Client: A histidine sits in the middle of this site, on a helix with small glycine and alanine neighbours. The target is a dinitrogenase iron-molybdenum cofactor biosynthesis domain-containing protein from Actinomycetes, possibly just one domain of it.

Target sequence: MSETPNIEQETTTTFGGPVVVAVALHGDQVGGGWGRAPQVAVATIDGATIRSWEVHDVRWDVAHDEGGEGAHHARVVRFLRDNGVQVVVTGHMGPPMQNTLGKLGIRVVMGVIGDPRLAAIDAANP

Starting minibinder, 64 residues: QSYYEALLEIMFRRFLRAVETHESDEVLDKLWKAYAKMMRIVEENYGEEFYERFFGEDDDDDDD

Co-folded model of the target and the binder:
């Protein structure tokens, strides 16, 4: 006996699907800056559950110094869009990048220090 | 105030389009520099009470 059917009736079960969060990592910790982060974790968070945690060696610390600001911002934007990022977590971020992410509909959580996995969960559940 | 926001939006869209169409780094840098400069101007004029105290009190729309 399956009773299943209600799912369709109350399609307001959209309390929020999983949230994709990007966390700037410096030595496997959050607390440094966004624009020069050597690594970024992309996590899919569902409530208190981390469904996936993928660390990308973006090396923005190197790439930022090798080119101009526009090329760098383009690189960051492409990364975020390619990974479907909805929320960014970092210790700090400069105003130009904050404005850019805001215009892309990406929420920025700053002032974060410590455990990146906990930070990602907190950011996904404001 | 709101026209600065409209100008920023135009400049951002131009930068984003250049990103999407894979324009050269030189083009991306030029567009980004213009956008970032305008953001700084807006922040200085509307993000700090210091501006109103020292540069003018153009307070206003009432006055100006």
């Amino acid at each position: 006996m399956s009773e299943t059917p209600n799912i369709e009736q109350e399609t307001t079960t959209t309390f929020g699907g999983p949230v994709v969060v990007a966390v700037a990592l410096h030595g496997d910790q959050v607390g440094g800056g966004w624009g020069r982060a050597p690594q970024v974790a992309v996590a899919t968070i569902d409530g208190a559950t981390i469904r996936s945690w993928e660390v990308h060696d973006v090396r923005w610390d190197v790439a930022h110094d090798e080119g101009g600001e526009g090329a760098h911002h383009a690189r960051v934007v492409r990364f975020l869009r390619d990974n479907g990022v909805q929320v960014v977590v970092t210790g700090h971020m400069g105003p130009p990048m904050q404005n850019t992410l805001g215009k892309l509909g990406i929420r920025v959580v700053m002032g974060v220090i410590g455990d990146p996995r906990l930070a990602a969960i907190d950011a996904a559940n404001p | 105030q709101s026209y600065y926001e409209a100008l920023l939006e135009i400049m951002f869209r131009r930068f984003l389009r250049a990103v999407e169409t894979h324009e050269s780094d030189e083009v991306l840098d030029k567009l980004w520099k213009a956008y970032a400069k305008m953001m700084r101007i807006v922040e200085e004029n509307y993000g700090e009470e210091f501006y109103e105290r020292f540069f003018g009190e153009d307070d206003d729309d009432d006055d100006d």

How do they fit together?

Consultant: That histidine is the target's His73, flanked by Gly70, Ala71 and Ala74. The binder lays two helices across this patch, also reaching target Arg78 and Arg81 and the stretch from Pro96 to Leu104. The structures and every effect on binding are computational judgements of a modelled interface, not measurements. Each mutant is compared with the parent, meaning the best design so far, and all mutations are in the binder.

Client: What does Phe15Leu/Leu16Glu do?

Consultant: It is predicted to impair binding severely, and no reliable pose emerges. In the parent, Phe15 covers target Gly70, His73 and Ala74, while Leu16 rests on target Leu104. Shrinking the first and charging the second could each spoil nonpolar packing.

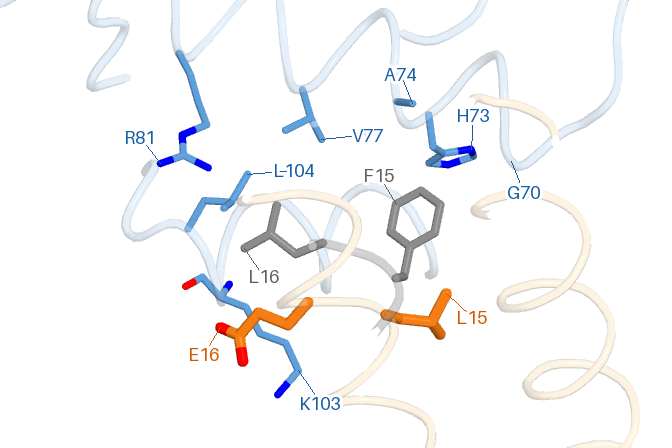
Phe15Leu/Leu16Glu laid onto the parent's pose near target His73 and Leu104, with old side chains gray, new ones orange and target residues blue. Throughout, dashed lines are the polar contacts of just the one model drawn; some don't hold up in repeat predictions, and the text doesn't count them.

Client: And Phe12Tyr/Trp32Asp?

Consultant: Expect a much weaker binder, whose placement is uncertain. The parent's Phe12 lies against target Thr100, Lys103 and Leu104, and Trp32 spans target Glu69, Gly70, His73 and Pro96. Trading that broad ring for a small acid seems the likelier cause, though tyrosine's added hydroxyl may contribute.

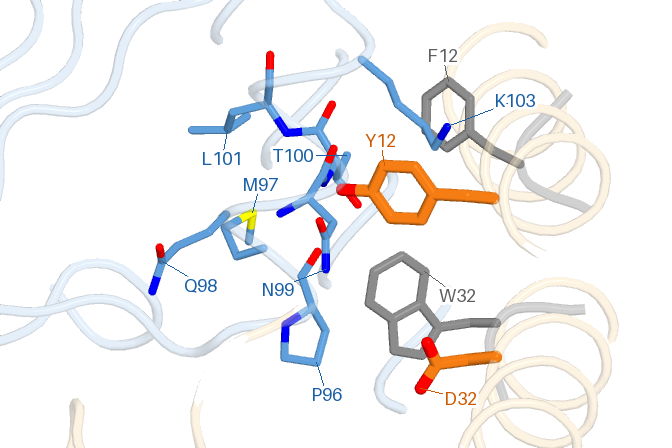
Phe12Tyr/Trp32Asp laid onto the parent's pose near target Pro96, Thr100 and Lys103.

Client: How about Leu16Gln/Asp29Glu?

Consultant: This is predicted to be highly damaging, with no dependable pose. Glutamine puts a polar group where leucine meets target Leu104. Asp29 hydrogen-bonds to the backbone of target Gly70 and Ala71, and glutamate's extra carbon may overshoot those partners. Either could be responsible.

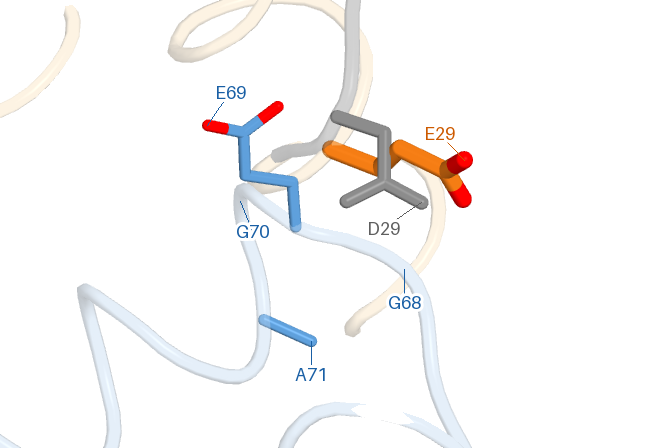
Asp29Glu beside target Gly68, Glu69, Gly70 and Ala71.

Client: What happens with Phe15Leu/Glu20Val?

Consultant: Binding is predicted to be greatly impaired, and the binder cannot be placed with confidence. Leucine again replaces the ring over target His73, and valine cannot keep Glu20's salt bridge to target Arg81. Both mutants containing Phe15Leu fare badly, but neither isolates it.

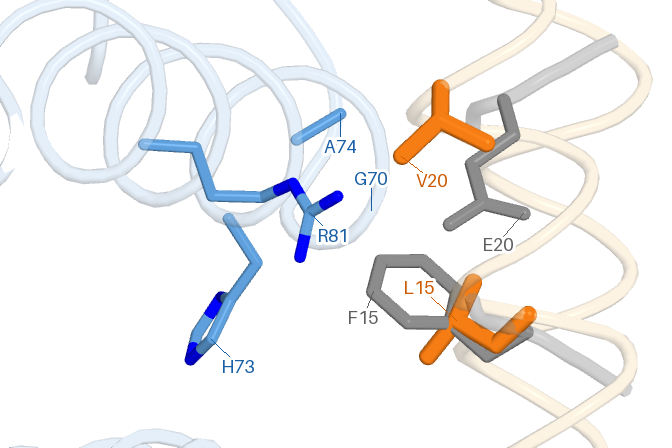
Phe15Leu/Glu20Val near target Gly70, His73, Ala74 and Arg81.

Client: And Glu43Trp alone?

Consultant: It is expected to be a weaker binder. Neither side chain at this second-helix position holds a steady contact with the target, yet the pose shifts. The contacts do not explain the loss.

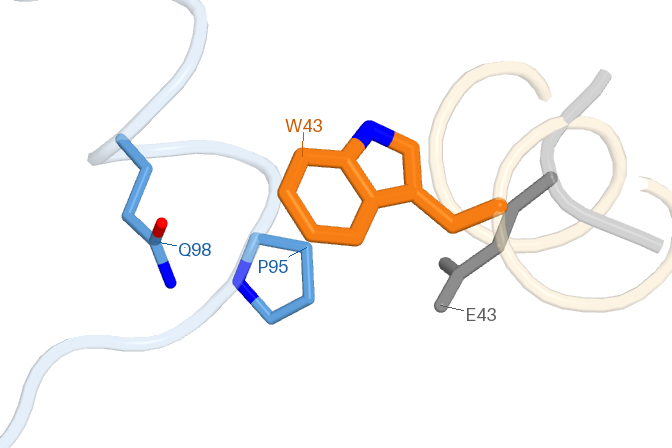
Glu43Trp with target Pro95 and Gln98.

Client: What about Leu16Tyr/Val19Asp?

Consultant: The pair is predicted to be very damaging and yields no trustworthy pose. The parent's Val19 nestles against target Ala74 and Arg78, and its backbone hydrogen-bonds to that arginine. Aspartate might seem a match for arginine, but it would press a charge against alanine. Tyrosine may also be too bulky beside target Leu104.

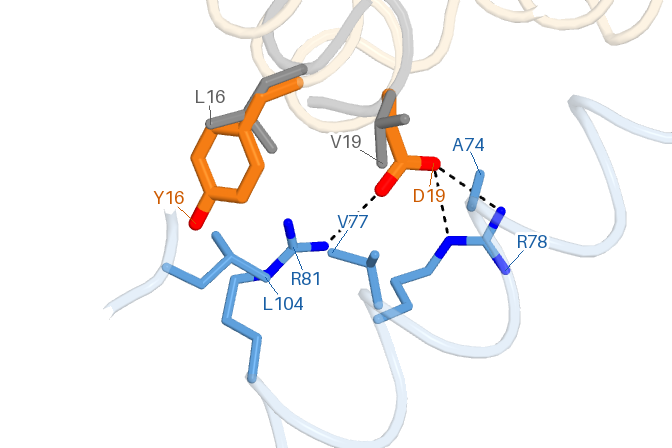
Leu16Tyr/Val19Asp near target Ala74, Arg78 and Leu104.

Client: How does Glu9Pro/Asp29Thr fare?

Consultant: It is expected to be a far weaker binder, without a credible pose. Proline removes Glu9's salt bridge to target Lys103 and can distort the first helix. Threonine may not reach the target backbone as Asp29 does. Their effects cannot be separated.

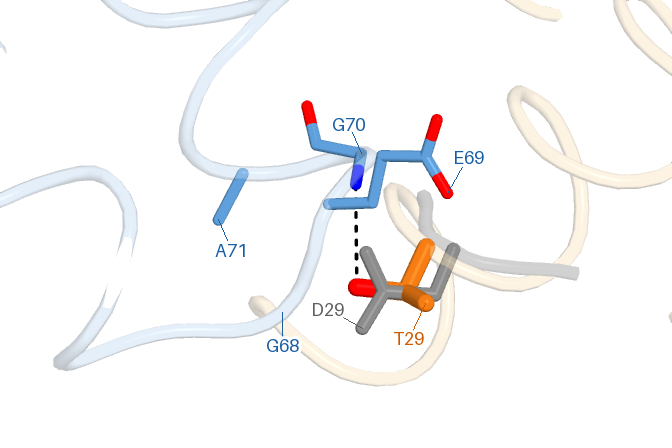
Asp29Thr beside target Gly68, Gly70 and Ala71.

Client: And Asp29Asn?

Consultant: It is predicted to improve binding and becomes the parent. The pose shifts, and Asn29 keeps aspartate's contact with target Gly68 and its hydrogen bonds to the backbone of Gly70 and Ala71, while adding one to the backbone of Gly67. Asparagine has about the same reach but can donate hydrogen bonds as well as accept them, which plausibly suits exposed backbone.

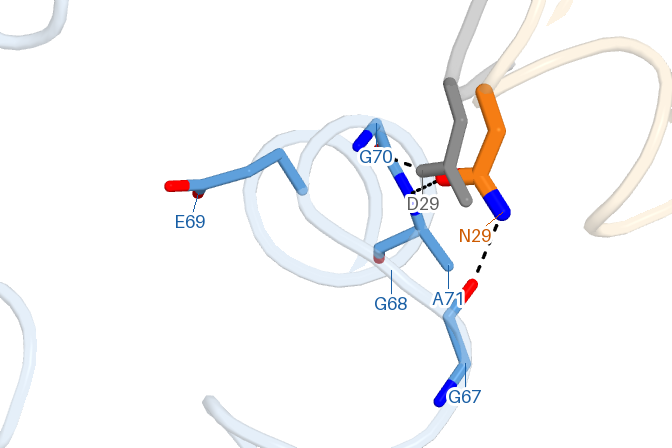
Asp29Asn beside the target stretch from Gly67 to Ala71.

Client: What does Phe15Trp/Leu16Val do?

Consultant: This is expected to be a stronger binder, so both mutations carry forward. Trp15 still covers target His73 and Ala74, extends to Val77 and Thr100, and hydrogen-bonds to the backbone of Gly70. Val16 keeps the contact with target Leu104. Elsewhere, binder Asp63 gains a salt bridge to target Arg36, and Asn29 loses its bond to target Gly67. The wider ring is an appealing explanation, but the credit belongs to the pair.

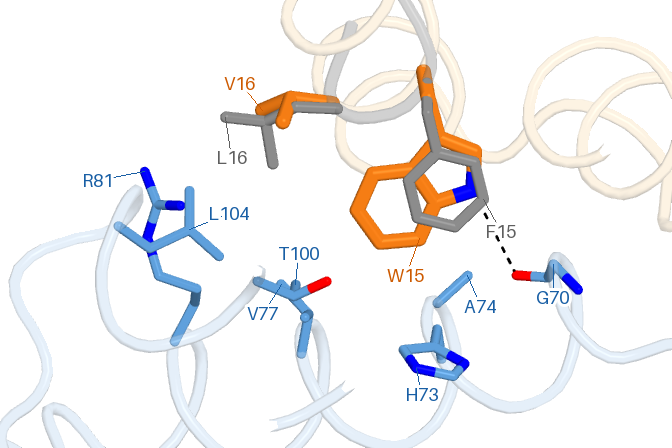
Phe15Trp/Leu16Val near target His73, Val77, Thr100 and Leu104.

Client: How about Leu28Asn?

Consultant: It is predicted to impair binding sharply. Leu28 touches target Ala71 and Ala74, whereas asparagine keeps only Ala74. Binder Asn29 settles against target Gly70 and Ala71, and Trp15 loses its hydrogen bond to Gly70. Alanine's methyl group offers an amide no partner, so this patch probably needs a nonpolar cover.

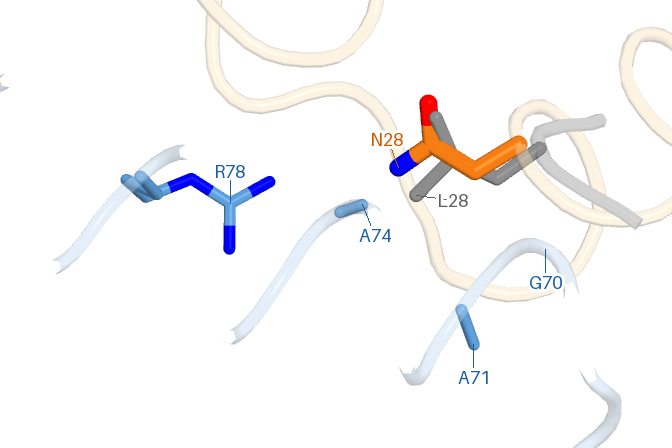
Leu28Asn near target Gly70, Ala71, Ala74 and Arg78.

Client: And Phe55Leu/Glu57Asp?

Consultant: These are predicted to be tolerated, with no gain, so the parent stays. Leu55 gives up phenylalanine's contact with target Pro96, and neither acid at 57 engages the target steadily. Binder Trp15, His22 and Asp63 also lose their links to target Val77, Arg78 and Arg36, respectively, which suggests those are dispensable.

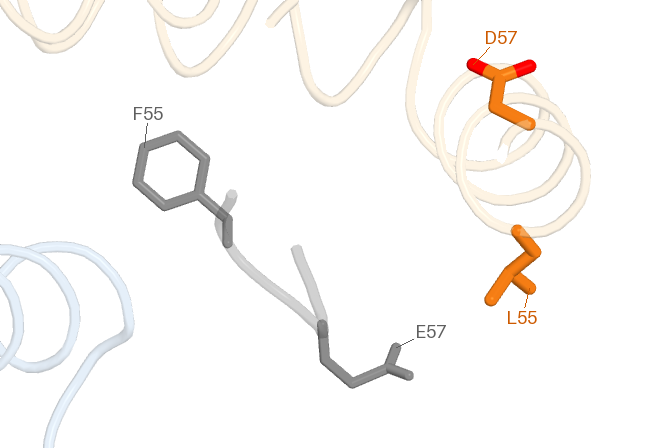
Phe55Leu/Glu57Asp, with the parent laid onto the new pose and no target residue close enough to draw.

Client: What about Glu9Arg/Gly56Pro?

Consultant: The prediction is a weaker binder. Arg9 loses the salt bridge to target Lys103 and finds no steady replacement. Pro56 rests on target Pro95, which glycine only grazes, but that does not compensate. Like charges near the lysine, or proline straining the second helix, could account for it.

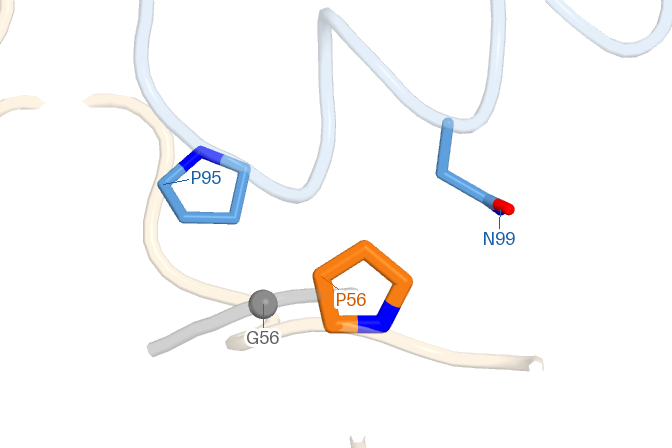
Gly56Pro near target Pro95 and Asn99.

Client: How does Phe54Leu/Asp64Pro fare?

Consultant: Predicted binding is essentially unchanged. Phe54 only brushes target Asn99, while Leu54 lies against target Pro95. At the binder's tip, Asp64 skims target Gly33, Trp34 and His92, and proline skims just His92. Asp63's salt bridge to target Arg36 goes too, so the tail appears to contribute little.

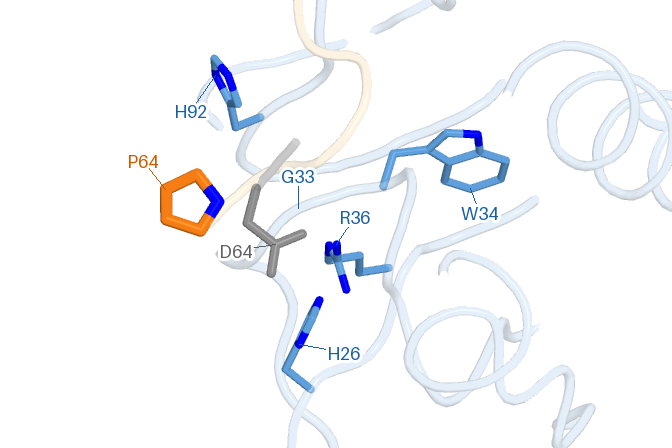
Asp64Pro near target Gly33, Trp34, Arg36 and His92.

Client: And Ala18Val?

Consultant: It is predicted to be severely damaging, leaving no reliable pose. Ala18 hardly touches target Arg78, so lost contacts do not explain it. Valine's branched side chain may crowd the binder's own helices or destabilize the first one, but that is an inference.

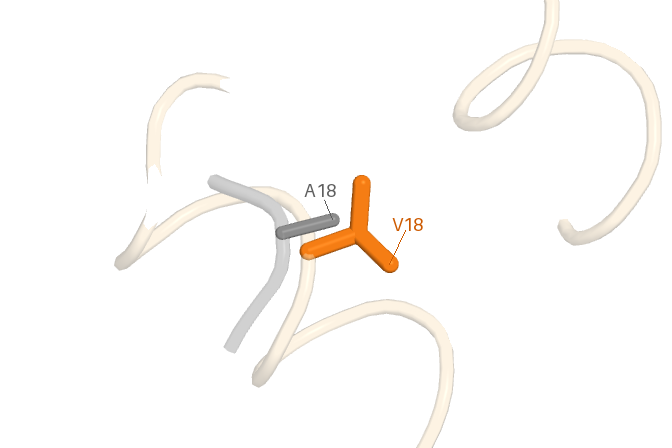
Ala18Val, with no target residue close enough to draw.

Client: What does Asp60Lys do?

Consultant: The charge reversal is predicted to be tolerated, without benefit. Asp60 has only a glancing contact with target Pro96, and lysine has no steady one. His22's hydrogen bond to target Arg78 and Phe55's contact with Pro96 disappear at little apparent cost.

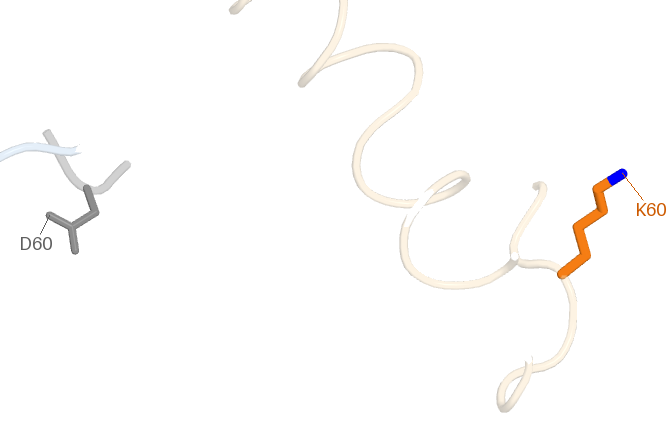
Asp60Lys, with the parent laid onto the new pose and no target residue close enough to draw.

Client: How about Phe54Leu/Phe55Leu?

Consultant: It is expected to bind about as well as the parent. Phe54's faint contact with target Asn99 and Phe55's with target Pro96 both vanish, as does Asp63's salt bridge, and neither leucine engages steadily. These two rings seem peripheral.

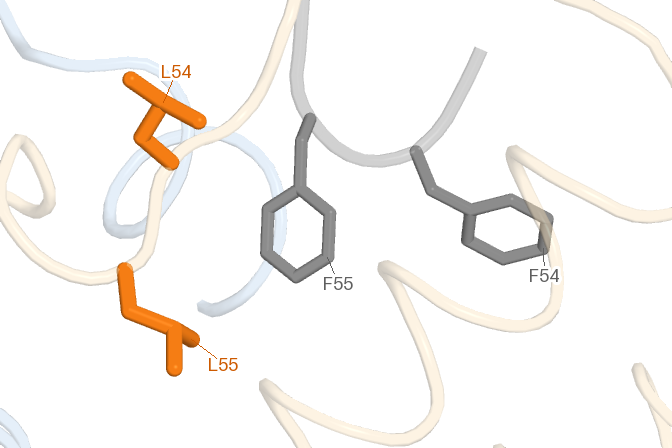
Phe54Leu/Phe55Leu, with the parent laid onto the new pose and no target residue close enough to draw.

Client: And Phe12Leu/Trp15His?

Consultant: This is expected to be a much weaker binder, with no convincing pose. Histidine is smaller and more polar than the tryptophan spread over target His73, Ala74, Val77 and Thr100. Leucine also replaces the ring against target Thr100, Lys103 and Leu104, so the blame cannot be assigned to one.

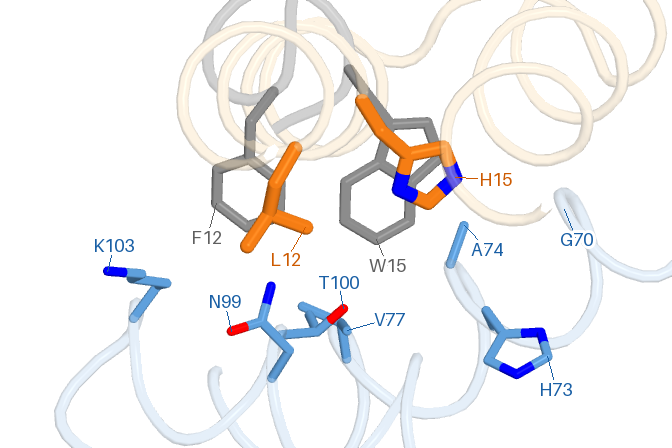
Phe12Leu/Trp15His near target His73, Val77, Thr100 and Lys103.

Client: What about Glu57Arg?

Consultant: It is predicted to be neutral, and the parent stands. Neither residue contacts the target steadily, consistent with charge mattering little here. Once more, His22's hydrogen bond, Phe55's packing and Asp63's salt bridge drop away.

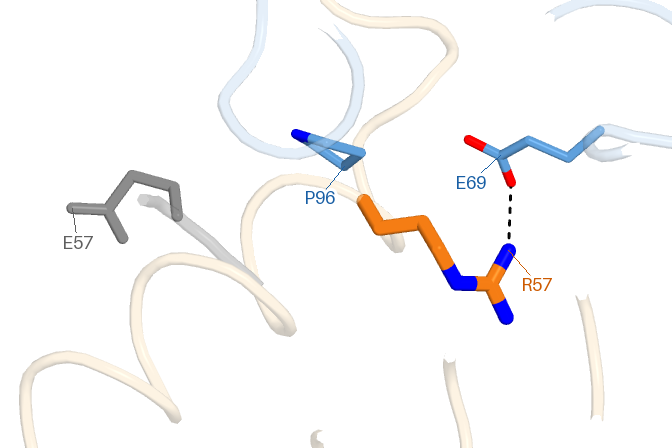
Glu57Arg with target Glu69 and Pro96, the parent laid onto the new pose.

Client: And Phe12Val/Lys30Arg?

Consultant: The pair is predicted to be advantageous and carries forward. Val12 touches only target Thr100, giving up Lys103 and Leu104, and neither residue at 30 holds a steady contact. However, binder Glu9 now packs against target Lys103, Arg13 hydrogen-bonds to that lysine's backbone, and Trp32 reaches target Met97. Trp15's and His22's hydrogen bonds and Asp63's salt bridge are lost. Valine may let its neighbours settle closer, though Arg30 could contribute. The gain also points suspicion in the earlier position 12 mutants toward Trp32Asp and Trp15His.

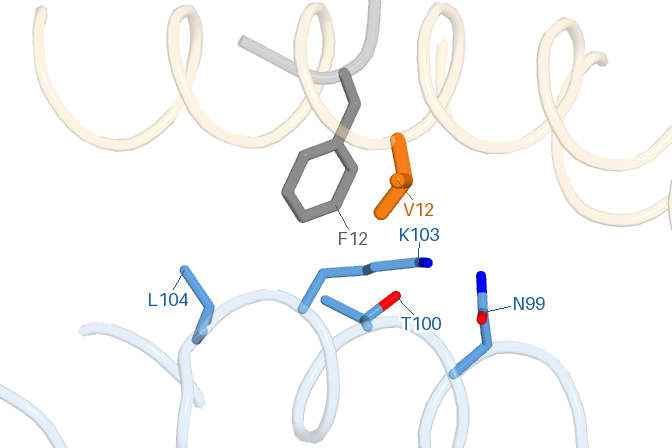
Phe12Val near target Asn99, Thr100, Lys103 and Leu104.

Client: Which design comes out best overall?

Consultant: The one carrying Phe12Val/Phe15Trp/Leu16Val/Asp29Asn/Lys30Arg. It is expected to be a much stronger binder than the start, and its interface is predicted with confidence.

Final sequence: QSYYEALLEIMVRRWVRAVETHESDEVLNRLWKAYAKMMRIVEENYGEEFYERFFGEDDDDDDD

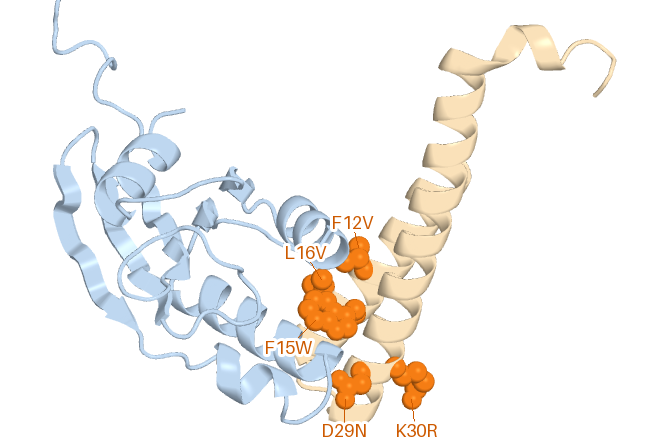
The final complex, with the target pale blue, the binder pale orange and side chains that differ from the start as orange spheres.

Client: What does this target want from a binder?

Consultant: The predictions favor nonpolar cover around target His73 and the neighbouring alanines: large aromatic rings at binder positions 15 and 32, leucine at 28 and valine at 19. Compact valines fit at 12 and 16, facing target Thr100 and Leu104. Binder Tyr35, Ala36 and Met39 extend the cover over target Pro96, with Tyr35 also hydrogen-bonding to target Asn99 and Thr100, though none of the three is varied.

At the rim, they favor asparagine at 29 for the target's glycine-rich backbone, and glutamates at 9 and 20 opposite target Lys103 and Arg81. Binder Arg13 adds a bond to the backbone of Lys103. Positions 54, 55, 57, 60 and 64 appear forgiving.

The clearest things to avoid, each predicted from a single mutation, are a polar residue like asparagine at 28, valine in place of Ala18, and tryptophan at 43. On the less certain evidence of paired mutations, also avoid smaller side chains at 15 and 32, polar or charged ones at 16 and 19, and losing either rim glutamate.